# Improving a Minibinder Against a Nudix Hydrolase Domain, One Variant at a Time

The target is a Nudix hydrolase domain-containing protein from Bacteria.

Target sequence: MPREASAGGVVIRESAGHWEVAVIRPHGRLLWALPKGHVDPGETPEQTASREVREETGLTVALMAPLGEIRYVYQFRGQRIFKRVHFFLFRYQEGDLGPLPGPRIEVDEVRWVPVVQLVPMLGYKGEKAVASRAMRWLRSQGLIPEAPSPAKEAGKEGA

Starting binder sequence, the first template: MENFFDDFAQFFSPRELAEHYKAMKESPDKKAFVKELVEGHISLTDEQKEKFIKEMEEWYKKVFENQ

A model of the two together, with the target as the first chain:
Amino acid sequence: MPREASAGGVVIRESAGHWEVAVIRPHGRLLWALPKGHVDPGETPEQTASREVREETGLTVALMAPLGEIRYVYQFRGQRIFKRVHFFLFRYQEGDLGPLPGPRIEVDEVRWVPVVQLVPMLGYKGEKAVASRAMRWLRSQGLIPEAPSPAKEAGKEGA
Amino acid sequence: MENFFDDFAQFFSPRELAEHYKAMKESPDKKAFVKELVEGHISLTDEQKEKFIKEMEEWYKKVFENQ
């Protein structure tokens, strides 16, 4: 059974007393998403995620935590394919926000957004779930404050 | 939100989605093609499949045929 693997990340930075997250707008889409791409031969998913973050956002990052994966099984060209997308939490190290030079086939726009806006802002349901895991991890480490009503604010009403 | 193309697209890069579109374009039965893409996750009506096909086609035209 063929397998396809991609990897991506939630990239955070502290700026002026606030935490921000890097988001991208996929080429041709009117929604915000997490940076991600296909795992190349010889890479681990962690290495892929770091490389794809740099390619799509211009940022160099350091791993903080794994965030799990989302999965999809489908039929394509007569084959049953098992797709996984691995996600990681990264801390910003350096670089200016913007995709690296080259063909702009993957990303139309990149942006820092306040971390509290991440979950409602993302357009994909699976990525909202990943972002929620990132927020819980950050709270568990004392890096962001406890939200007063996370279920009410976590997009129960917005999606 | 009732955007079934987004529910599928979230797993793929634009380049990968372009390959899915090219395969759909070559398919003699586009609704059967869409069914195979989503069958393990959701059962779509014929109208929902037609909307999926239209959204994929409009996305591809916007991205690649404006070049």
């Amino acid at each position: 059974m063929p397998r396809e693997a991609s990897a991506g990340g939630v990239v955070i930075r502290e700026s002026a007393g606030h935490w921000e997250v890097a988001v991208i707008r996929p080429h041709g889409r009117l929604l915000w998403a997490l940076p991600k791409g296909h795992v190349d031969p010889g890479e681990t998913p962690e290495q892929t995620a770091s490389r794809e973050v740099r390619e799509e956002t211009g940022l160099t990052v350091a791993l903080m935590a794994p965030l799990g994966e989302i999965r999809y099984v489908y039929q394509f060209r007569g084959q049953r394919i098992f797709k996984r997308v691995h996600f990681f939490l990264f801390r910003y190290q350096e670089g200016d926000l913007g995709p690296l030079p080259g063909p702009r086939i993957e990303v139309d726009e990149v942006r820092w957004v306040p971390v509290v806006q991440l979950v409602p802002m993302l357009g994909y349901k699976g990525e909202k779930a990943v972002a929620s895991r990132a927020m819980r991890w950050l709270r568990s480490q004392g890096l962001i404050p406890e939200a007063p009503s996370p279920a009410k604010e976590a997009g129960k009403e917005g999606a | 939100m009732e955007n079934f193309f987004d529910d599928f697209a979230q797993f793929f890069s634009p380049r990968e989605l372009a390959e899915h579109y090219k395969a759909m374009k070559e398919s003699p039965d586009k609704k059967a093609f869409v069914k195979e893409l989503v069958e393990g996750h959701i059962s779509l009506t014929d109208e929902q499949k037609e909307k999926f096909i239209k959204e994929m086609e409009e996305w591809y035209k916007k991205v690649f045929e404006n070049q």

Every structure and every binding effect described here is a computational prediction, not a laboratory measurement.

1. The first variant combined F5A, F8L, H20F and K62Q, and was predicted to diminish binding. F5 and F8 sit on helix 1, H20 on helix 2 and K62 on helix 4. In the template, F5 lay against target R29; A5 hardly reached it. L8 kept the contact of F8 with target Y72, while F20 kept target Y74 but lost the contact of H20 with F76. Q62, like K62, made only faint contact. Elsewhere, binder D7 lost its salt bridge with target K125. The smaller side chain at position 5 and the lost charge pair may both have contributed, but four replacements came together and none can be singled out. The starting design remained the template.

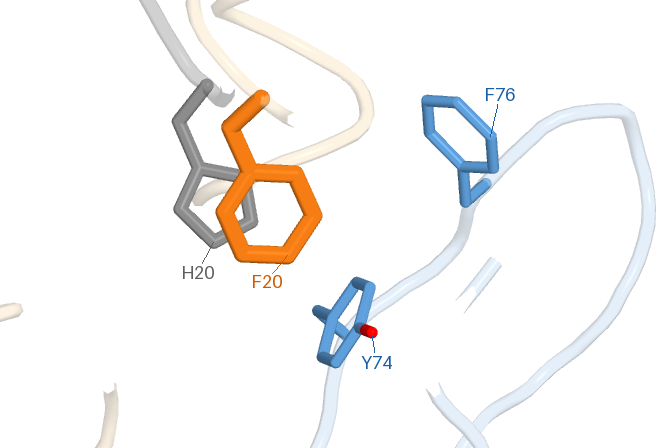
H20F beside target Y74 and F76, with the old side chain in gray, the new one in orange and the target's residues in blue. Each close-up shows one of several predicted models, with close polar atoms joined by dashes; the description keeps to bonds found in a majority of the models.

2. Next came F5A, Q10N, R15W and E36M, computed to be strongly unfavorable. The model found no reliable placement for this variant, so its new contacts cannot be read. What was at stake is clearer. On helix 1, the Q10 side chain hydrogen-bonded to the backbone of target G126, and its own backbone bonded to target K36. On helix 2, R15 formed a salt bridge with target E106, and on helix 3, E36 paired backbone to backbone with target Q75. R15W removed a positive charge that had faced a negative one, a plausible part of the loss. The template did not change.

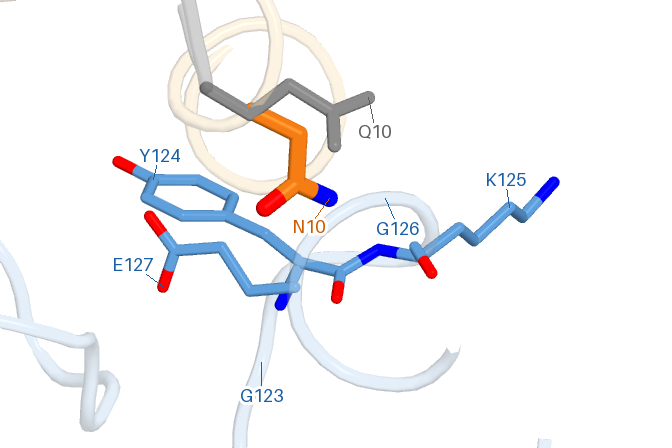
Q10N laid onto the template's pose, near target G123, Y124, K125, G126 and E127.

3. A9L, W59F and F64A formed the third variant, which was predicted to diminish binding sharply. On helix 1, L9 gained contact with target R29 and Y124, where A9 had touched only Y124, and lightly. On helix 4, F59 rested on target R29 instead of G28, while position 64 had no steady target contact before or after. Binder F5 lost R29, P14 lost E106, and the H41 side chain lost its hydrogen bond to the backbone of V73. The bulkier L9 may have disturbed its neighbors, though W59F could equally have contributed. The starting design was kept.

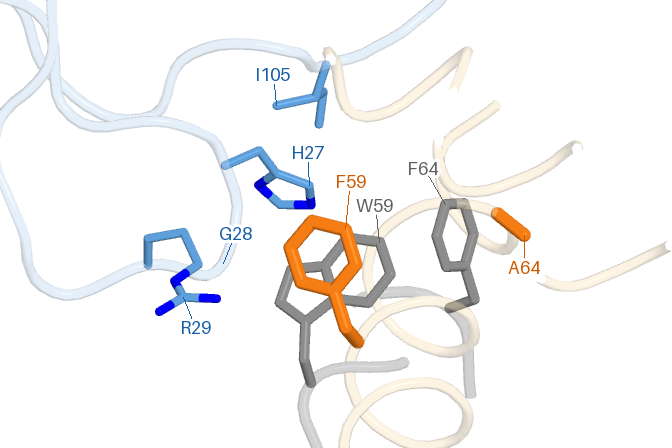
W59F and F64A, with target H27, G28, R29 and I105.

4. Q10E was then paired with P14L, and the pair was predicted to diminish binding. E10 preserved the backbone bond to target K36 and the side-chain bond to the backbone of G126, and added one to the backbone of E127. It also placed a negative charge near the negative E127. L14, at the start of helix 2, still lay against target E106 and gained a backbone hydrogen bond to it. Binder D6 lost its contact with target Y124. Like charges at E10 and E127 may have carried a cost, but the contacts do not settle the matter. Neither replacement was carried forward.

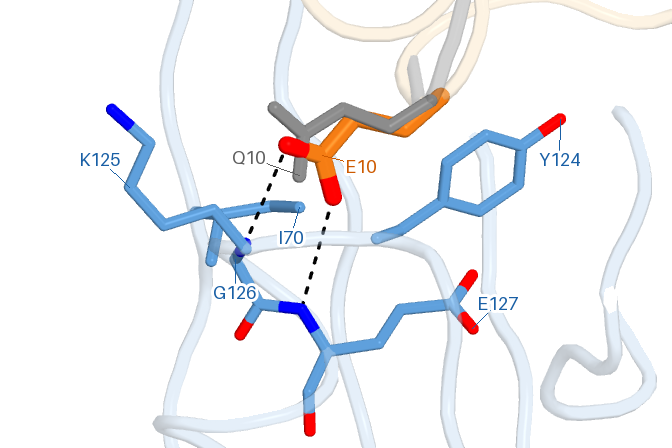
Q10E near target I70, Y124, K125, G126 and E127.

5. The combination of D6E, Q10I and H20F was computed to be unfavorable. On helix 1, D6 had formed a salt bridge with target R29; the longer E6 still touched R29 but no longer paired with it, bonding instead to the backbone of L30. I10 lay against target A33, Y124 and E127 and kept the backbone bond to K36, but lost the side-chain bond to G126. F20 retained both Y74 and F76. A likely factor is that nonpolar I10 cannot replace the hydrogen bond made by Q10. The starting design was still the template.

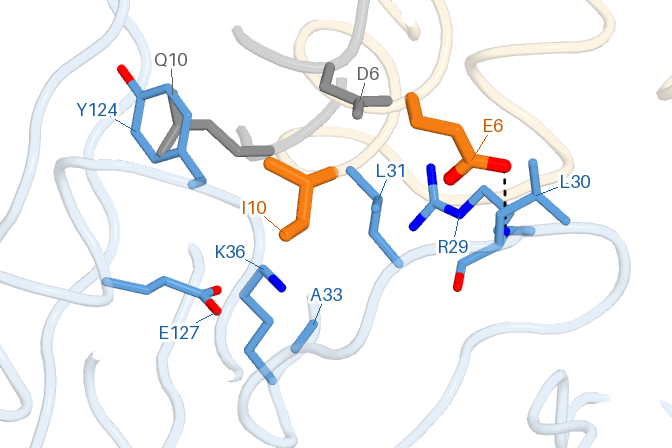
D6E and Q10I, with target R29, L30, L31, A33, K36, Y124 and E127.

6. With R15K, E19M and L37T, predicted binding was about unchanged. On helix 2, R15 gave up its salt bridge with target E106, and K15 sat near the positive R104. E19 lost its salt bridge with target R77, leaving M19 a light touch on F76. On helix 3, T37 kept the backbone bond to target Y72 but not the contact with Y74. These losses would suggest a weaker binder, so the contacts do not explain the neutral result. With no gain predicted, the template stayed as it was.

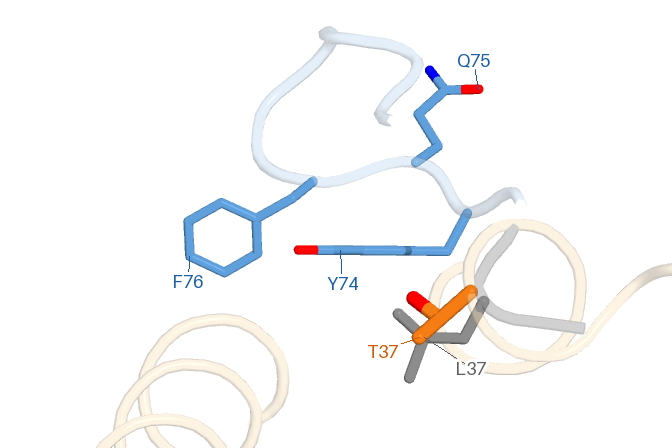
L37T near target Y74, Q75 and F76.

7. This variant brought together Q10E, H20F, S43K and V63T, and was predicted to boost binding. E10 again bonded through its side chain to the backbone of target G126 and E127, despite the nearby charge of E127. F20 lay against target Y74 and F76, as H20 had. S43, in a loop, had no steady target contact, and neither did K43. On helix 4, T63 touched target G28 as well as H27. Binder E2 also gained a salt bridge with target K125. That opposite-charge pair and the aromatic F20 are reasonable explanations, but the four replacements were not separated. All four entered the new template.

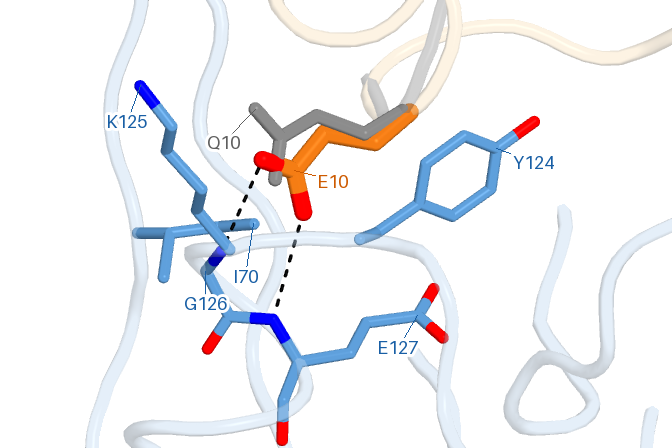
Q10E near target I70, Y124, K125, G126 and E127.

8. F8Y, A9V, R15H and E16N were tried on the new template and were predicted to diminish binding sharply. No dependable pose emerged, so only the earlier contacts can be discussed. F8 had lain against target Y72, and A9 had lightly touched R29 and Y124. R15 now rested on target R104 despite their like charges. E16, on helix 2, had a salt bridge with target K83 and a hydrogen bond to H38. E16N removed the negative charge facing K83, which may account for part of the loss. The template from variant 7 stood.

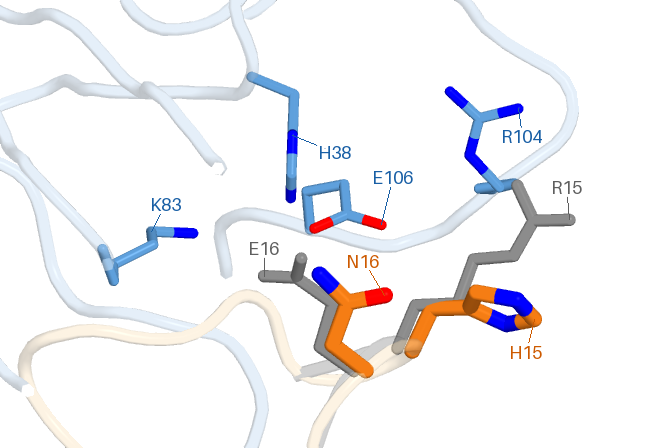
R15H and E16N laid onto the template's pose, near target H38, K83, R104 and E106.

9. P14L returned, this time with E58K, and the pair was computed to be unfavorable. L14 lay against target H27, just as P14 did in this template. Position 58, on helix 4, had no steady target contact with either residue. The differences appeared elsewhere: binder F5 lost target R29, and D7 lost its packing against K125. E58K also reversed a charge, but with no contact there its effect cannot be traced. Neither replacement was kept.

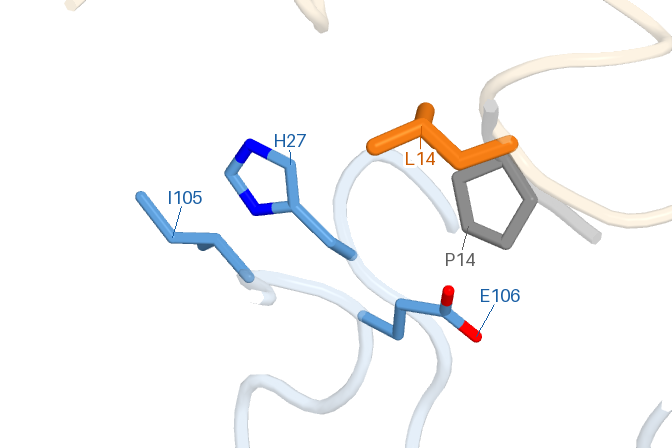
P14L near target H27, I105 and E106.

10. P14L was joined by A32E in the next variant, which was predicted to diminish binding. L14 made only light contact with target H27, I105 and E106, whereas P14 had rested firmly on H27. Position 32, on helix 3, had no steady contact before or after. Binder E19 gained target F76, but E2 lost its salt bridge with K125 and T63 lost H27. The missing opposite-charge pair may have outweighed the new contact. The template was unchanged.

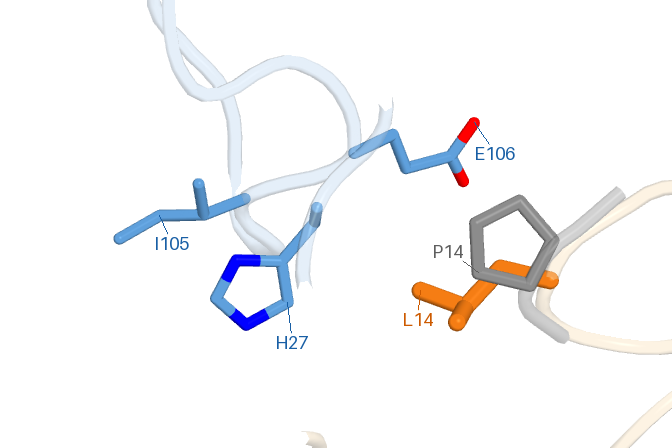
P14L with target H27, I105 and E106.

11. F11N and R15K were computed to be strongly unfavorable together. F11, on helix 1, had rested on target I70, R71, Y72 and K83. N11 kept Y72, adding a hydrogen bond to it, and touched V85, but lost the other three packing contacts; the backbone bond to K83 survived. K15 only grazed target R104, which R15 had covered more fully. The likely problem is a small polar side chain in place of a large aromatic one, although R15K was present too. Both replacements were dropped.

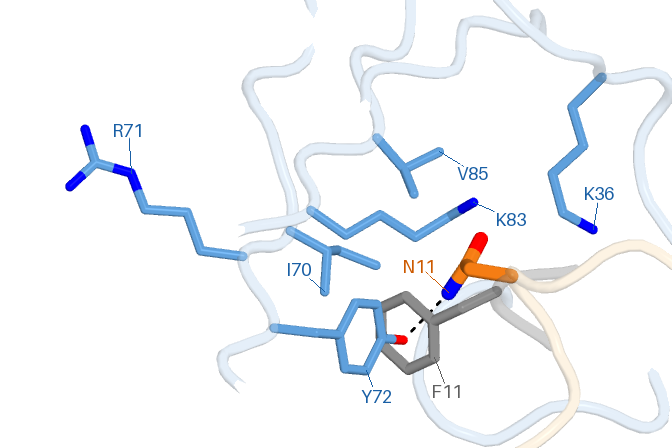
F11N near target K36, I70, R71, Y72, K83 and V85.

12. E10R, F11I, L37V and T63R made up this variant, predicted to diminish binding sharply. The binder's pose shifted. R10 formed a salt bridge with target E127, but also sat close to the positive K36 and lost the bond to the backbone of G126. I11 kept target Y72 and K83 but lost I70 and R71. V37 gained a backbone-to-backbone bond with Q75, and R63 a salt bridge with E106. Binder E2 lost its salt bridge with K125. New charge pairs evidently did not compensate in the prediction, perhaps because R10 also faced a like charge. The template held.

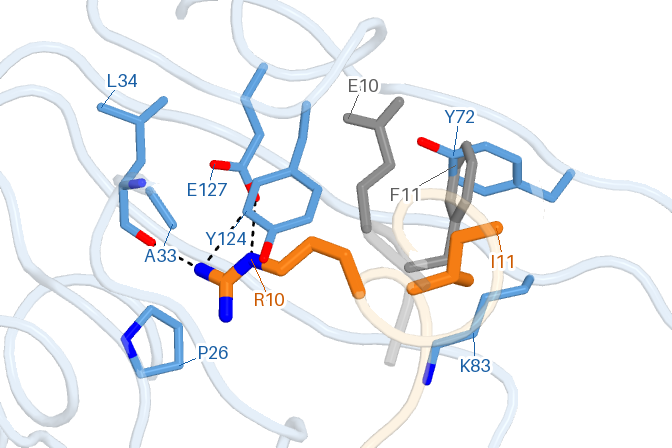
E10R and F11I, with target P26, A33, L34, Y72, K83, Y124 and E127.

13. With F20Y and E36L, binding was predicted to diminish. Y20 kept the contacts of F20 with target Y74 and F76 and added a hydrogen bond to Y74. L36 kept the backbone pairing with target Q75 and also packed against it. Locally, then, little was lost. Farther away, E2 lost its salt bridge with target K125, and F11 lost its contact with K83. The missing charge pair is a possible reason, but the contacts at the replaced positions do not explain the result. F20 and E36 stayed in the template.

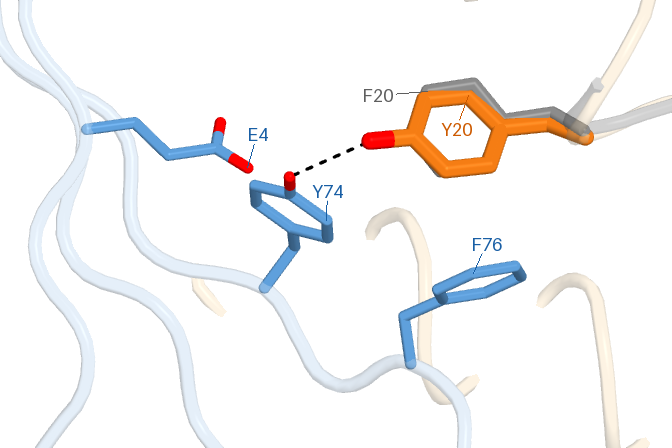
F20Y near target E4, Y74 and F76.

14. S13N, F33W, E36Y and G40L were computed to be strongly unfavorable as a group. The variant had no trustworthy pose. In the template, S13 lightly touched target E106, F33 lay against F76, E36 paired through its backbone with Q75, and G40 lightly touched V73 and R80. G40L and E36Y both added bulk on helix 3 close to the target, so crowding is a possible cause. F33W cannot be judged from this group, and none of the four was retained.

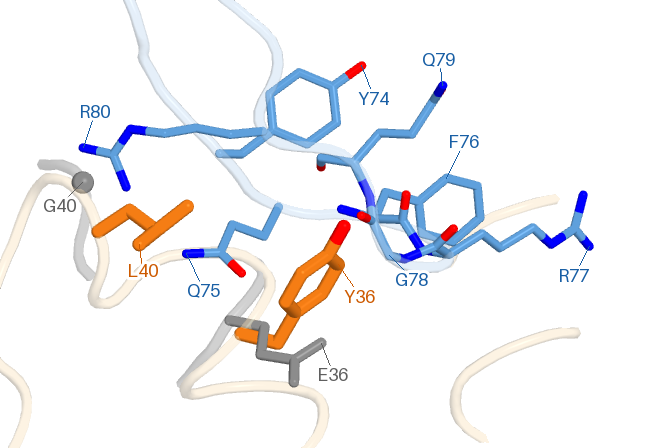
E36Y and G40L laid onto the template's pose, near target Y74, Q75, F76, R77, G78, Q79 and R80.

15. The next set, E10D, E19T, L37W and K62P, was predicted to diminish binding sharply. Again the model offered no reliable placement. E10 had bonded through its side chain to the backbone of target G126 and E127; D10 has the same charge but a shorter reach. E19 and L37 had made light contacts around target F76, and K62 had touched L30. The shorter acid may have been unable to keep the E10 bonds, and proline could have disturbed helix 4. These possibilities cannot be separated, and the template remained in place.

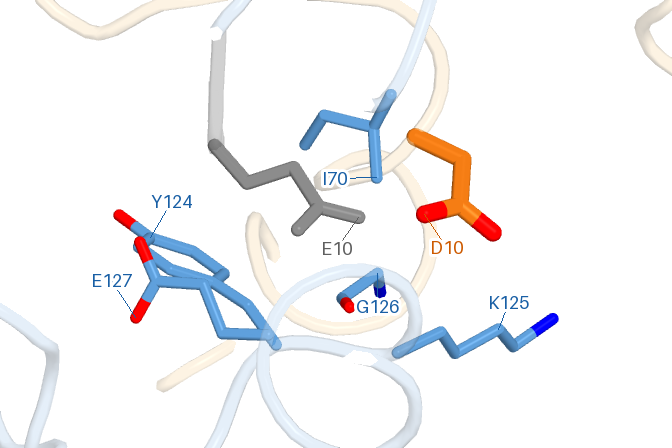
E10D laid onto the template's pose, near target I70, Y124, K125, G126 and E127.

16. P14L appeared with E26A and K51A, and the variant was predicted to boost binding. L14 touched target H27, I105 and E106 only lightly. Position 26, on helix 2, and position 51, on helix 4, had no steady target contact before or after. Binder E19 gained target F76, while F5 lost R29, E36 lost its backbone pairing with Q75, and T63 lost H27. The contacts therefore do not account for the gain, and P14L cannot claim it alone. All three replacements joined the template.

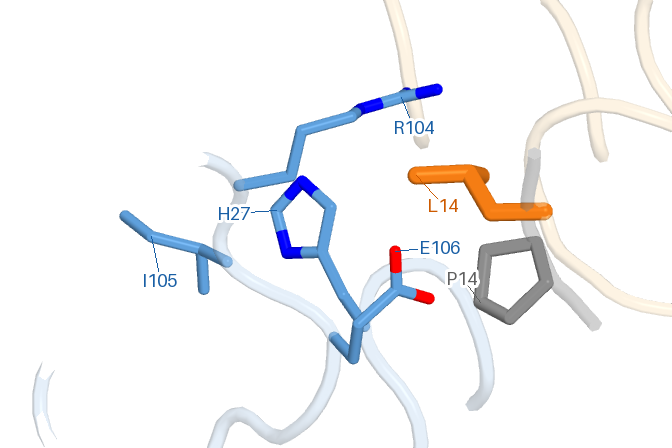
P14L near target H27, R104, I105 and E106.

17. F33W and E55D were tested together and were predicted to boost binding. W33, on helix 3, rested on target F76, as F33 had. Position 55, on helix 4, had no steady target contact with either acid. Binder F8 gained target Y74, while L37 lost F76 and H41 lost a backbone pairing with V73. The larger aromatic surface of tryptophan against F76 is a plausible reason for the improvement, though E55D was not tested apart. Both replacements were carried forward.

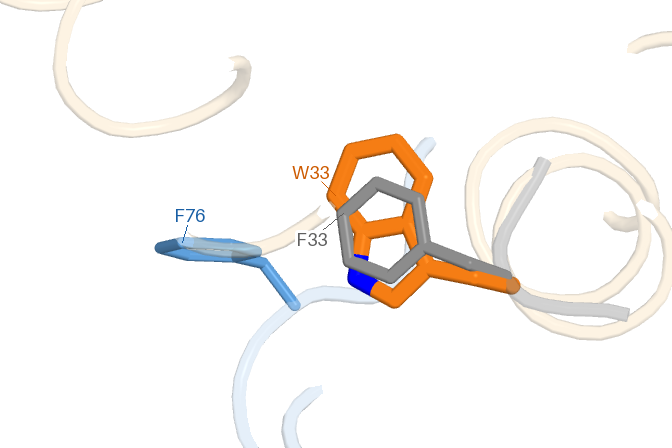
F33W beside target F76.

This last variant was the best design overall, and was predicted to bind far better than the starting design. It carries Q10E, P14L, H20F, E26A, F33W, S43K, K51A, E55D and V63T.

Final binder sequence: MENFFDDFAEFFSLRELAEFYKAMKASPDKKAWVKELVEGHIKLTDEQKEAFIKDMEEWYKKTFENQ

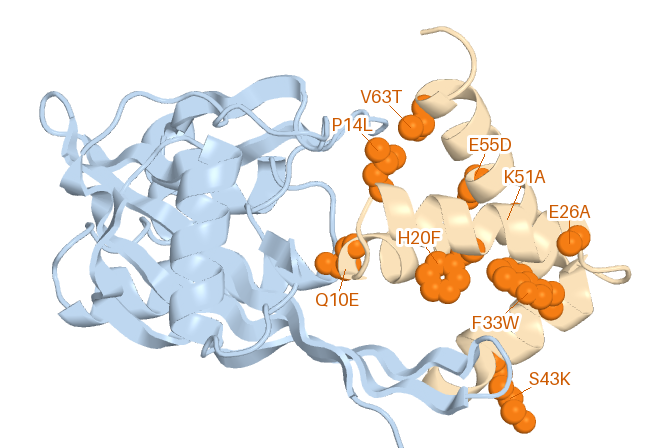
The whole final complex, with the target in pale blue, the binder in pale orange and the side chains that differ from the start as orange spheres.

What does this target want from a binder? The predictions favor a broad aromatic face. F11 should stay large and aromatic against target I70, Y72 and K83: both N and I came in strongly unfavorable groups. F8 belongs beside Y72 and Y74, since variants with L or Y there fared worse. At position 20, F suits target Y74 and F76, and Y brought no predicted gain. W33 can cover F76, provided its neighbors are left alone; changes at E36 and G40 accompanied losses. W59 is also best kept, on limited evidence.

Around this face, the predictions favor acids opposite the target's positive residues: E2 and D7 toward K125, D6 toward R29, and E19 toward R77. Position 10 needs a side chain that can bond to the backbone of G126 and E127. E is the choice in the best design, although it failed in one earlier pairing, while groups with N, I, R or D all fared worse.

Some lessons remain loose. P14L lost in three combinations and won in one, so its value seems to depend on its partners. F5A accompanied losses twice, yet the best design does without the contact between F5 and R29. R15 tolerated K once, but not in a later group. The safest course the predictions support is to avoid small or polar replacements in the aromatic face, added bulk at tight helix positions, and positive charge near K36.